User: What surface does my minibinder cover on this TonB C-terminal domain-containing protein from Burkholderia?

Target: MLIRTSYLYPAVSAVLLSGCAMLSSSQESKLTCHIPRAVYPDSAKPLTRPITVLVRALMTTSGEAQNVTVTTSSRNAAADRAAVDAMTHATCAQTGATANPFLLTQPFVFEPRRGE

Starting binder: QDIYPVTLDQSHLAPPGASARARRRAARRFLRRQLRRVRRRKRRLGGRDREKIMEPFFALFAYAASLRGRGDDADADRLERRVARELRRAERDD

Backbone model:
């Protein structure tokens, strides 16, 4: 999600200033995750087309990933493993509050190397 | 190692305590906005730069994760299933 400068959604147009009751004791408004890009190993068979792996992890209250699993395989074991390895190092933070643990699903995209 | 930041402004979610109908409307509105972004990026980029074309799907999964962070697991599961279907559809149309 890019920028959210307090769009004046119907209910939220008051959000930043006049809608303060909706934001009174509310915790945070932002979830940020840093997810390493997966690295397709040079030792694996070169890709000829883009492929995608969906991976899911339990993000703990400390923002770390646990129980990483592949939910949609690319049918390329090297790509699936690379995606799991990357997701294992993902971190998330929710601004200003204690967050509950949650499941995060992340697509990982692998493209053929240019230069054959 | 490169890091890809995924950020979601949670004001896109319905306010806490909102009705199920309001929550579904907010999720559907966000879904349509992101799917429109995917279609525009596909037209602009063609088959190039698949990661950039797929970025709106990252935001959708982050939206579902935000629902789970509030304890709205059923809503999150429903959205994730819909998003996964849309992702497969977008890949087939290439």

Advisor: Mostly strands. The binder's own strand pairs with the target from Leu31 to Ile35, while two helices cover the target face bearing Leu54, Phe102 and Pro107. All structures and outcomes here are computed, without experimental confirmation.

User: Would methionine in place of Phe58, with leucine in place of Phe61, help or hurt the binder?

Advisor: Neither, really, in the prediction. Both helix 2 replacements still touch target Pro107, although position 61 loses target Leu54. Staying hydrophobic may be enough. The starting binder remains the working design.

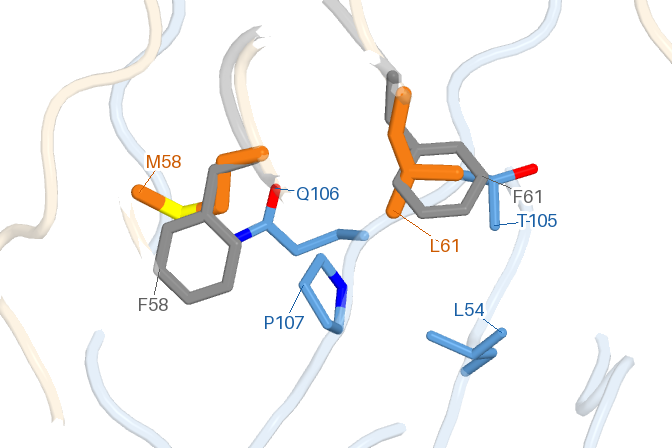
Leu61 and Met58 near target Leu54 and Pro107, with old side chains gray, new ones orange and target residues blue. Each close-up shows one of several predicted models, with close polar atoms joined by dashes; the text counts only contacts that most of the models share.

User: I need something at least as good as the working design. Does proline in place of Leu87 clear that bar?

Advisor: No, it is predicted to fall far short. Leucine rests against target Leu54, whereas proline only grazes target Thr52. Lacking a backbone NH, proline probably also distorts helix 3.

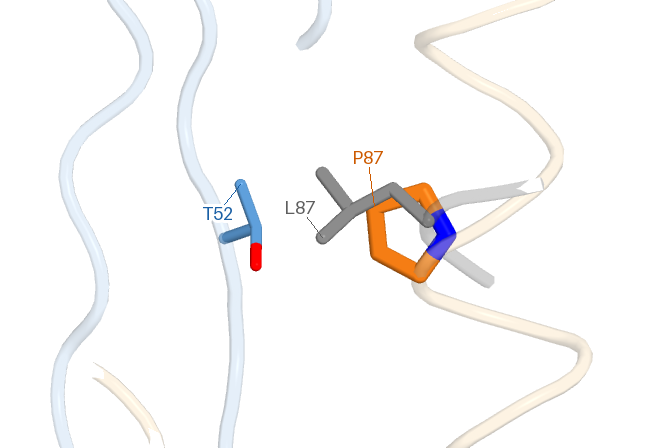
Proline in place of Leu87 near target Thr52, with the old binder laid onto the new pose.

User: Does phenylalanine in place of Leu8, with aspartate in place of Gln10, strengthen binding?

Advisor: No, predicted binding weakens. Backbone bonds to target Leu31 and Ser29 survive, and aspartate adds hydrogen bonds to that serine. It also meets target Glu28, so repulsion is possible, but neither swap is isolated.

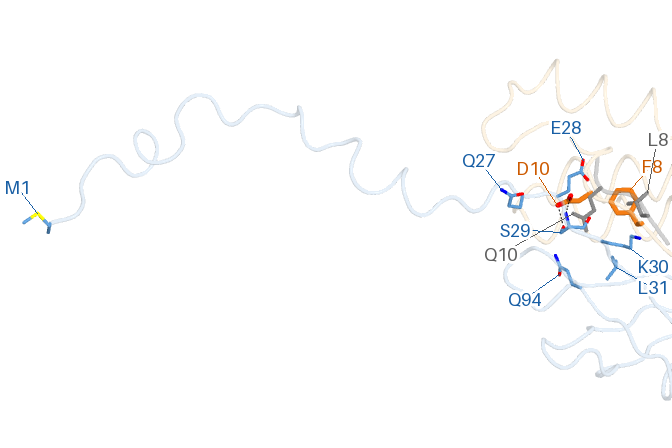
The swaps to Asp10 and Phe8 near target Glu28, Ser29 and Leu31.

User: Should I expect isoleucine in place of Val6, with proline in place of Gln10, to leave binding intact or change it?

Advisor: Expect a change for the worse. Isoleucine keeps the backbone bond to target Cys33, but proline loses the one to target Ser29, which may contribute.

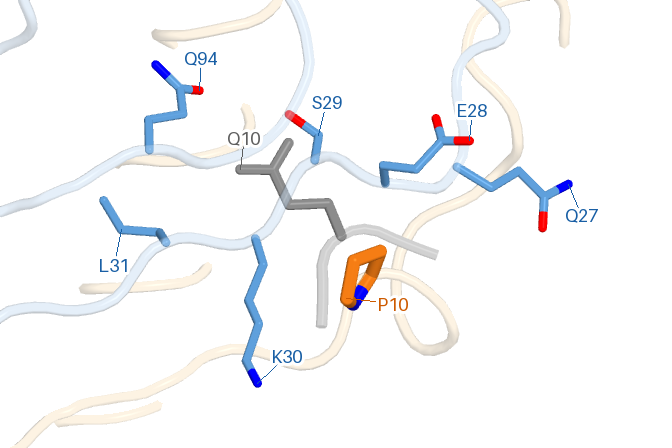
Proline in place of Gln10 near target Ser29 and Lys30.

User: Suppose I put tyrosine in place of Ser11. What happens to binding?

Advisor: It is predicted to weaken. Neither residue makes lasting target contact from this loop, so the contacts offer no explanation.

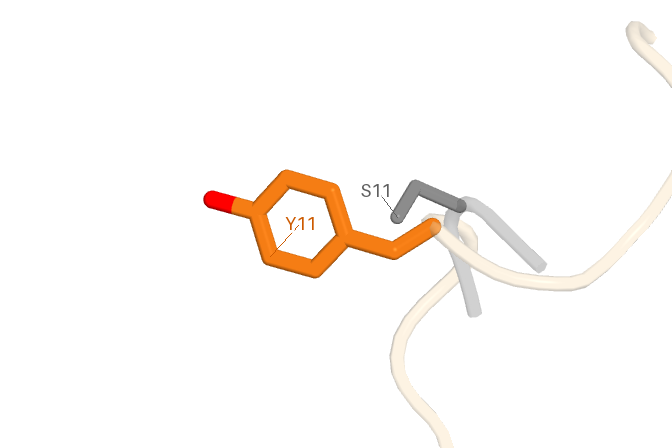
Tyrosine in place of Ser11, with the old binder laid onto the new pose.

User: Would threonine in place of Ser11 help or hurt?

Advisor: Neither, by the prediction. Threonine is small and polar like serine, and likewise has no consistent target partner. The working design keeps serine.

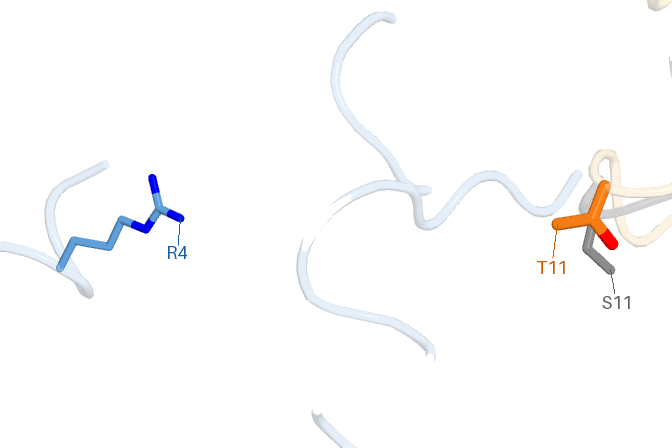
Threonine in place of Ser11, with target Arg4.

User: Does a candidate with lysine in place of Tyr4 at least match the working design?

Advisor: No, its predicted binding is far weaker. Tyrosine lies against target Arg37 and pairs its backbone with target Ile35. Lysine loses both contacts, and binder Asp2 loses its backbone bond to that arginine. Neighboring positive charges may pry the strand away.

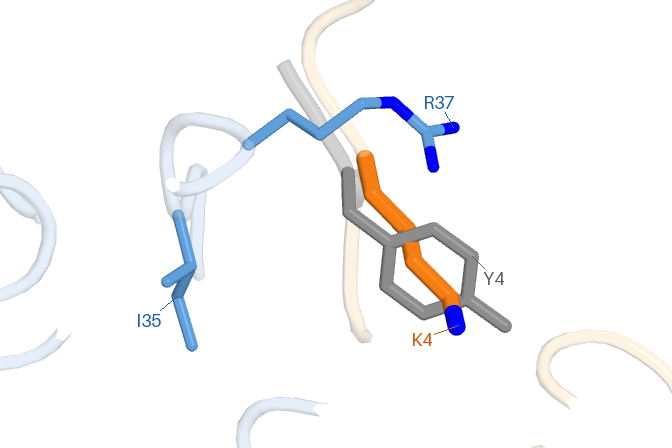
Lysine in place of Tyr4 near target Ile35 and Arg37.

User: Does arginine in place of Tyr4 strengthen binding?

Advisor: No, modelled binding gets weaker. The backbone bond to target Ile35 holds, perhaps limiting the damage, but a like charge replaces the ring beside target Arg37.

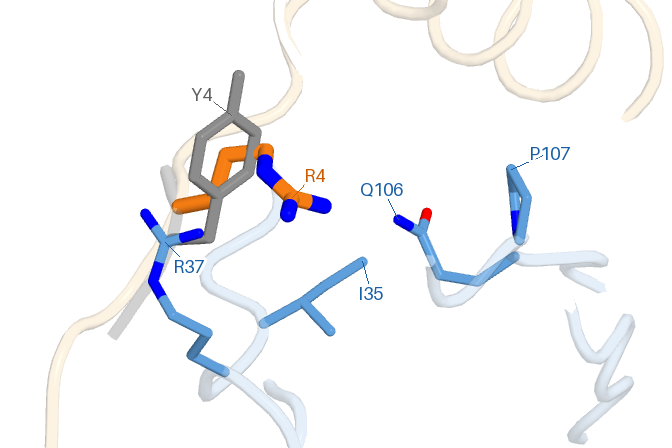
Arginine in place of Tyr4 near target Ile35 and Arg37.

User: Would tryptophan in place of Arg50, with alanine in place of Asp94, leave binding intact or change it?

Advisor: Change it for the better, the prediction says. Like arginine, tryptophan contacts target Pro50, Val109 and Glu111, but its broad ring may suit the nonpolar pair better. Alanine only brushes target Pro50. This candidate cannot separate the two swaps, and both enter the working design.

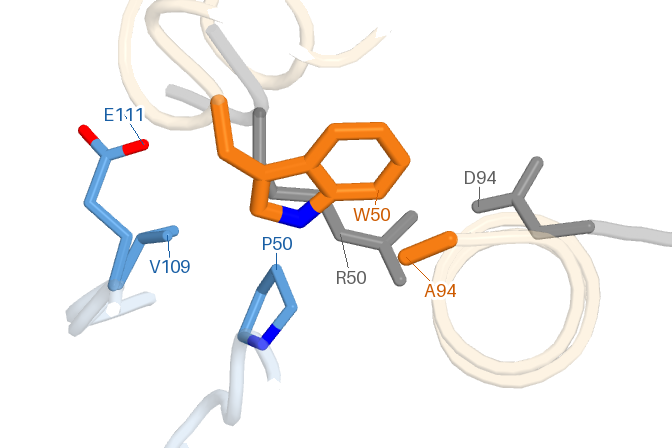
The swaps to Trp50 and Ala94, with target Pro50, Val109 and Glu111.

User: Suppose I add tyrosine in place of Phe58 and phenylalanine in place of Leu87. What happens?

Advisor: Binding is expected to weaken. Position 87 keeps its current partners, target Thr52 and Pro107, while position 58 loses target Val109. The added hydroxyl or the added bulk might fit poorly.

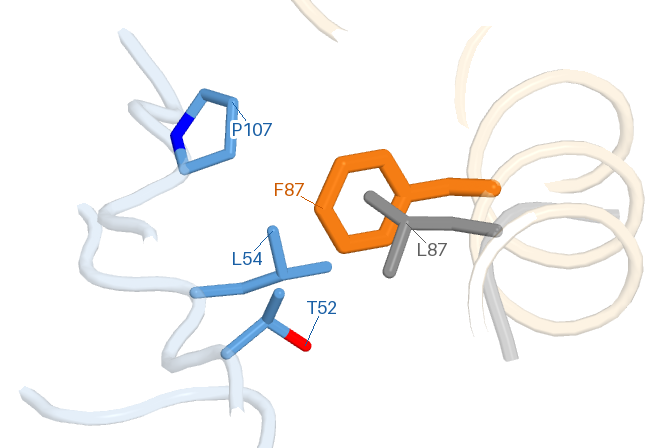
Phenylalanine in place of Leu87 near target Thr52, Leu54 and Pro107.

User: Would arginine back in place of Trp50 help or hurt?

Advisor: Hurt greatly, in the prediction. The position keeps its partners, but the binder shifts and loses packing elsewhere. Binder Ala94 is still present, which points to tryptophan as the source of the earlier gain.

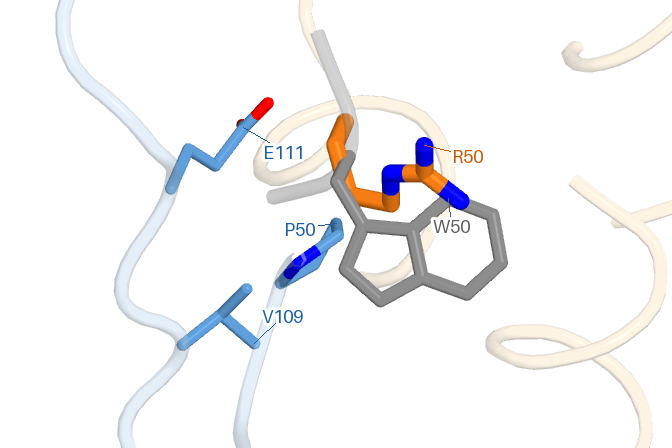
Arginine in place of Trp50 near target Pro50, Val109 and Glu111.

User: Is a candidate with phenylalanine in place of Gln10 and lysine in place of Arg68 at least as good as the working design?

Advisor: No, it is predicted to fall short. Lysine still touches target Leu103 without crowding target Arg56, but phenylalanine finds no stable partner. The binder moves, losing backbone bonds to target Ile35 and Arg37. Either swap could be responsible.

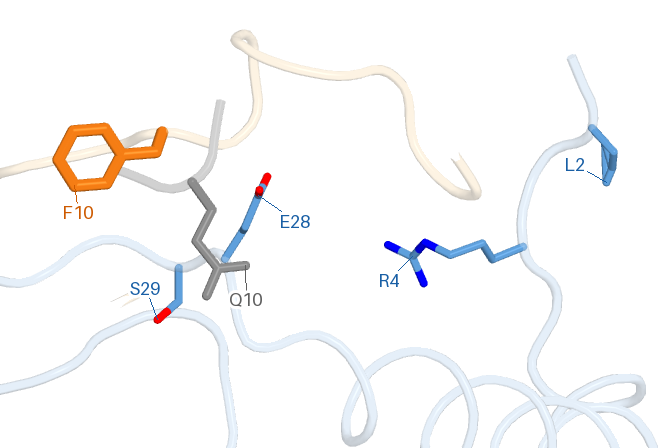
Phenylalanine in place of Gln10, with target Glu28 and Ser29.

User: Does aspartate in place of Phe61, with asparagine in place of Glu91, strengthen binding?

Advisor: No, predicted binding drops sharply. Phenylalanine covers target Leu54, Thr105 and Pro107, and glutamate hydrogen-bonds to target Thr52. This candidate cannot be placed reliably, so its contacts are unknown, though burying a charge is plausibly costly.

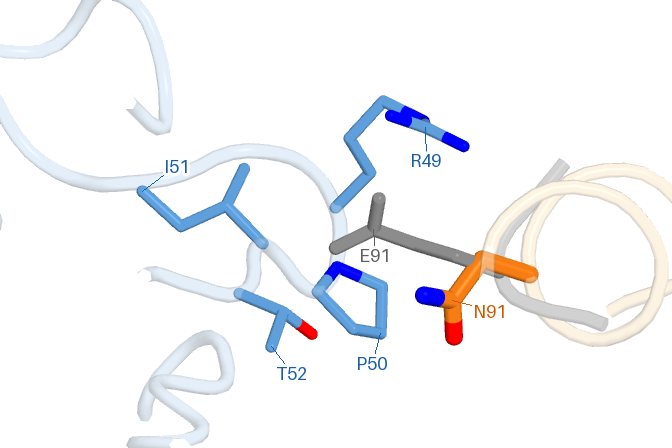
Asparagine in place of Glu91 near target Ile51 and Thr52, with the candidate laid onto the earlier pose.

User: Should I expect arginine in place of Phe61, alone, to leave binding intact?

Advisor: No, expect a large change for the worse. Again no trustworthy arrangement emerges. Since the earlier leucine is tolerated, the patch around target Pro107 seems to need a hydrophobic partner.

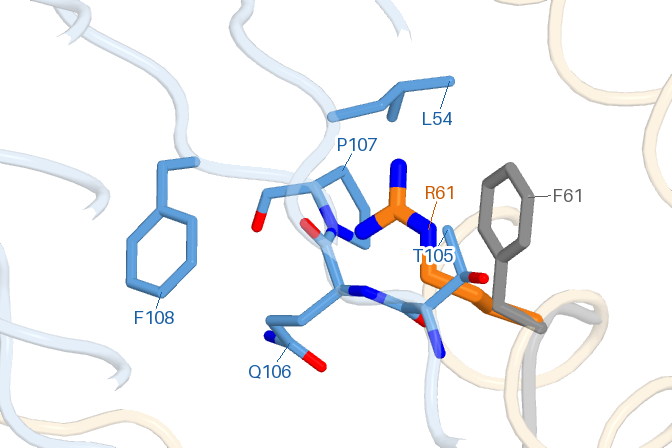
Arginine in place of Phe61 near target Leu54, Thr105 and Pro107, with the candidate laid onto the earlier pose.

User: Suppose I introduce valine in place of Tyr4 and tyrosine in place of Ala65. What then?

Advisor: Predicted binding weakens greatly. The new tyrosine reaches target Leu31 as well as Phe102, but the binder shifts and its strand loses backbone bonds to target Leu31, Cys33 and Ile35. Removing one ring or wedging in the other could be the cause.

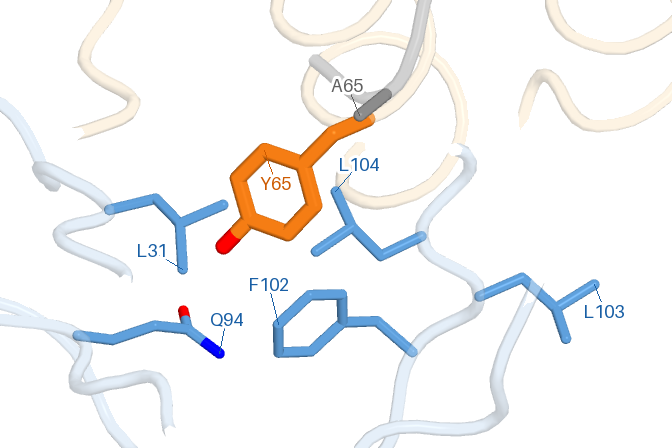
Tyrosine in place of Ala65 near target Leu31 and Phe102.

User: Would glutamine in place of Glu51 help or hurt?

Advisor: It is predicted to hurt badly. Glutamine still touches target Arg37 but cannot form glutamate's salt bridge. With size nearly unchanged, the charge probably matters, even with target Glu111 nearby.

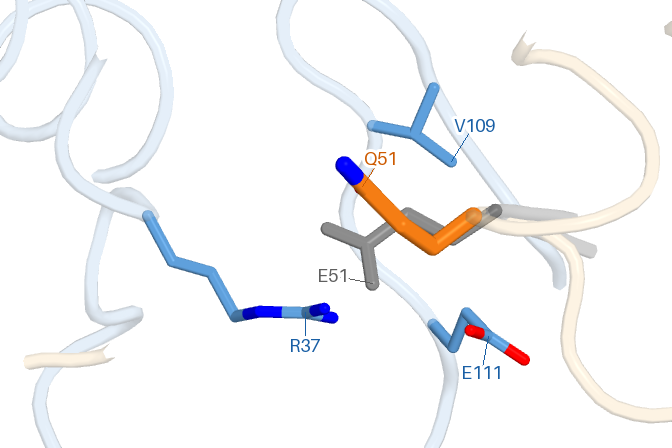
Glutamine in place of Glu51 near target Arg37 and Glu111.

User: Does arginine in place of Ile3, with glycine in place of Glu51, measure up to the working design?

Advisor: No, computed binding falls far short. Arginine keeps contact with target His34 and adds target Ile35, while glycine gives up the salt bridge. That fits the glutamine result, though arginine may contribute too.

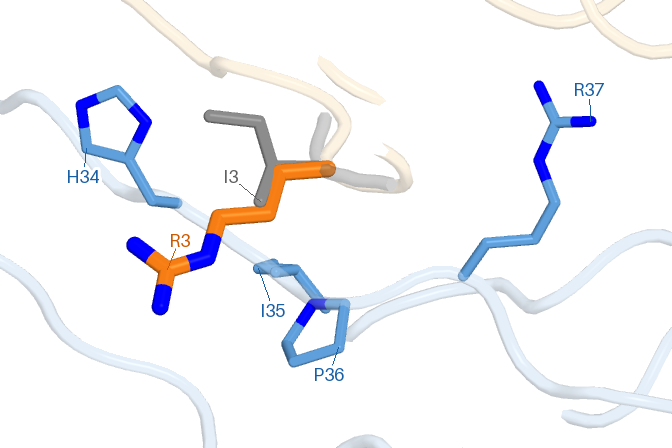
Arginine in place of Ile3 near target His34 and Ile35.

User: Does tryptophan in place of Arg68 strengthen binding?

Advisor: Yes, predicted binding strengthens. Tryptophan removes a positive charge beside target Arg56, keeps target Leu103 and gains target Phe102. Binder Gly69 also forms a backbone hydrogen bond to target Asn100. Reduced repulsion and aromatic packing may both help, and the swap joins the working design.

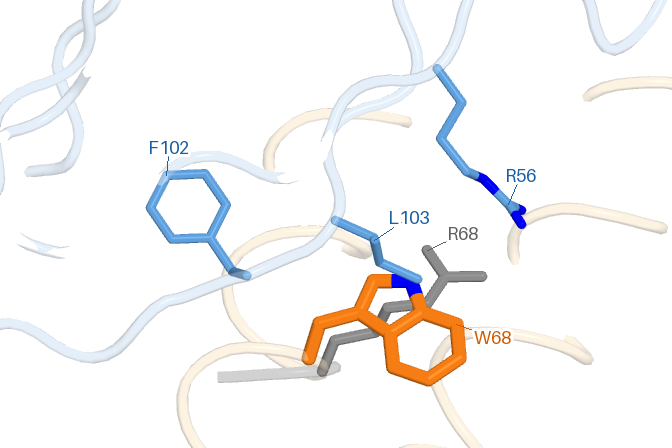
Tryptophan in place of Arg68 near target Arg56, Phe102 and Leu103.

User: Which design is best overall?

Advisor: The one carrying Trp50, Trp68 and Ala94. It is predicted to bind far better than the starting binder, with a confidently modelled interface.

Final binder: QDIYPVTLDQSHLAPPGASARARRRAARRFLRRQLRRVRRRKRRLGGRDWEKIMEPFFALFAYAASLWGRGDDADADRLERRVARELRRAERDA

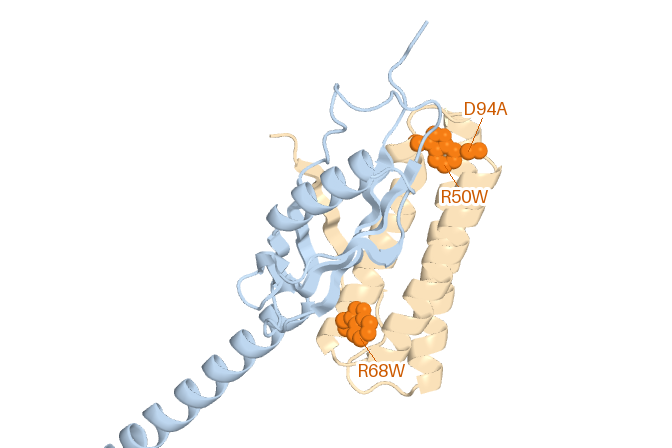
The final complex, with the target pale blue, the binder pale orange and changed side chains as orange spheres.

User: What does this target want from a binder?

Advisor: The predictions favor a strand whose backbone pairs with target Leu31, Cys33 and Ile35, with binder Tyr4 and a negatively charged Glu51 engaging target Arg37. On the binder's helices, they favor hydrophobic side chains at 58, 61 and 87 around target Pro107, plus tryptophans at 50, against target Pro50, and at 68, against target Phe102 and Leu103.

They disfavor positive charge at binder position 4, charge at 61, a neutral residue at 51, proline at 87 and tyrosine at 11. Keeping binder Gln10 and a small residue at 65 also looks prudent, though that evidence comes only from paired swaps.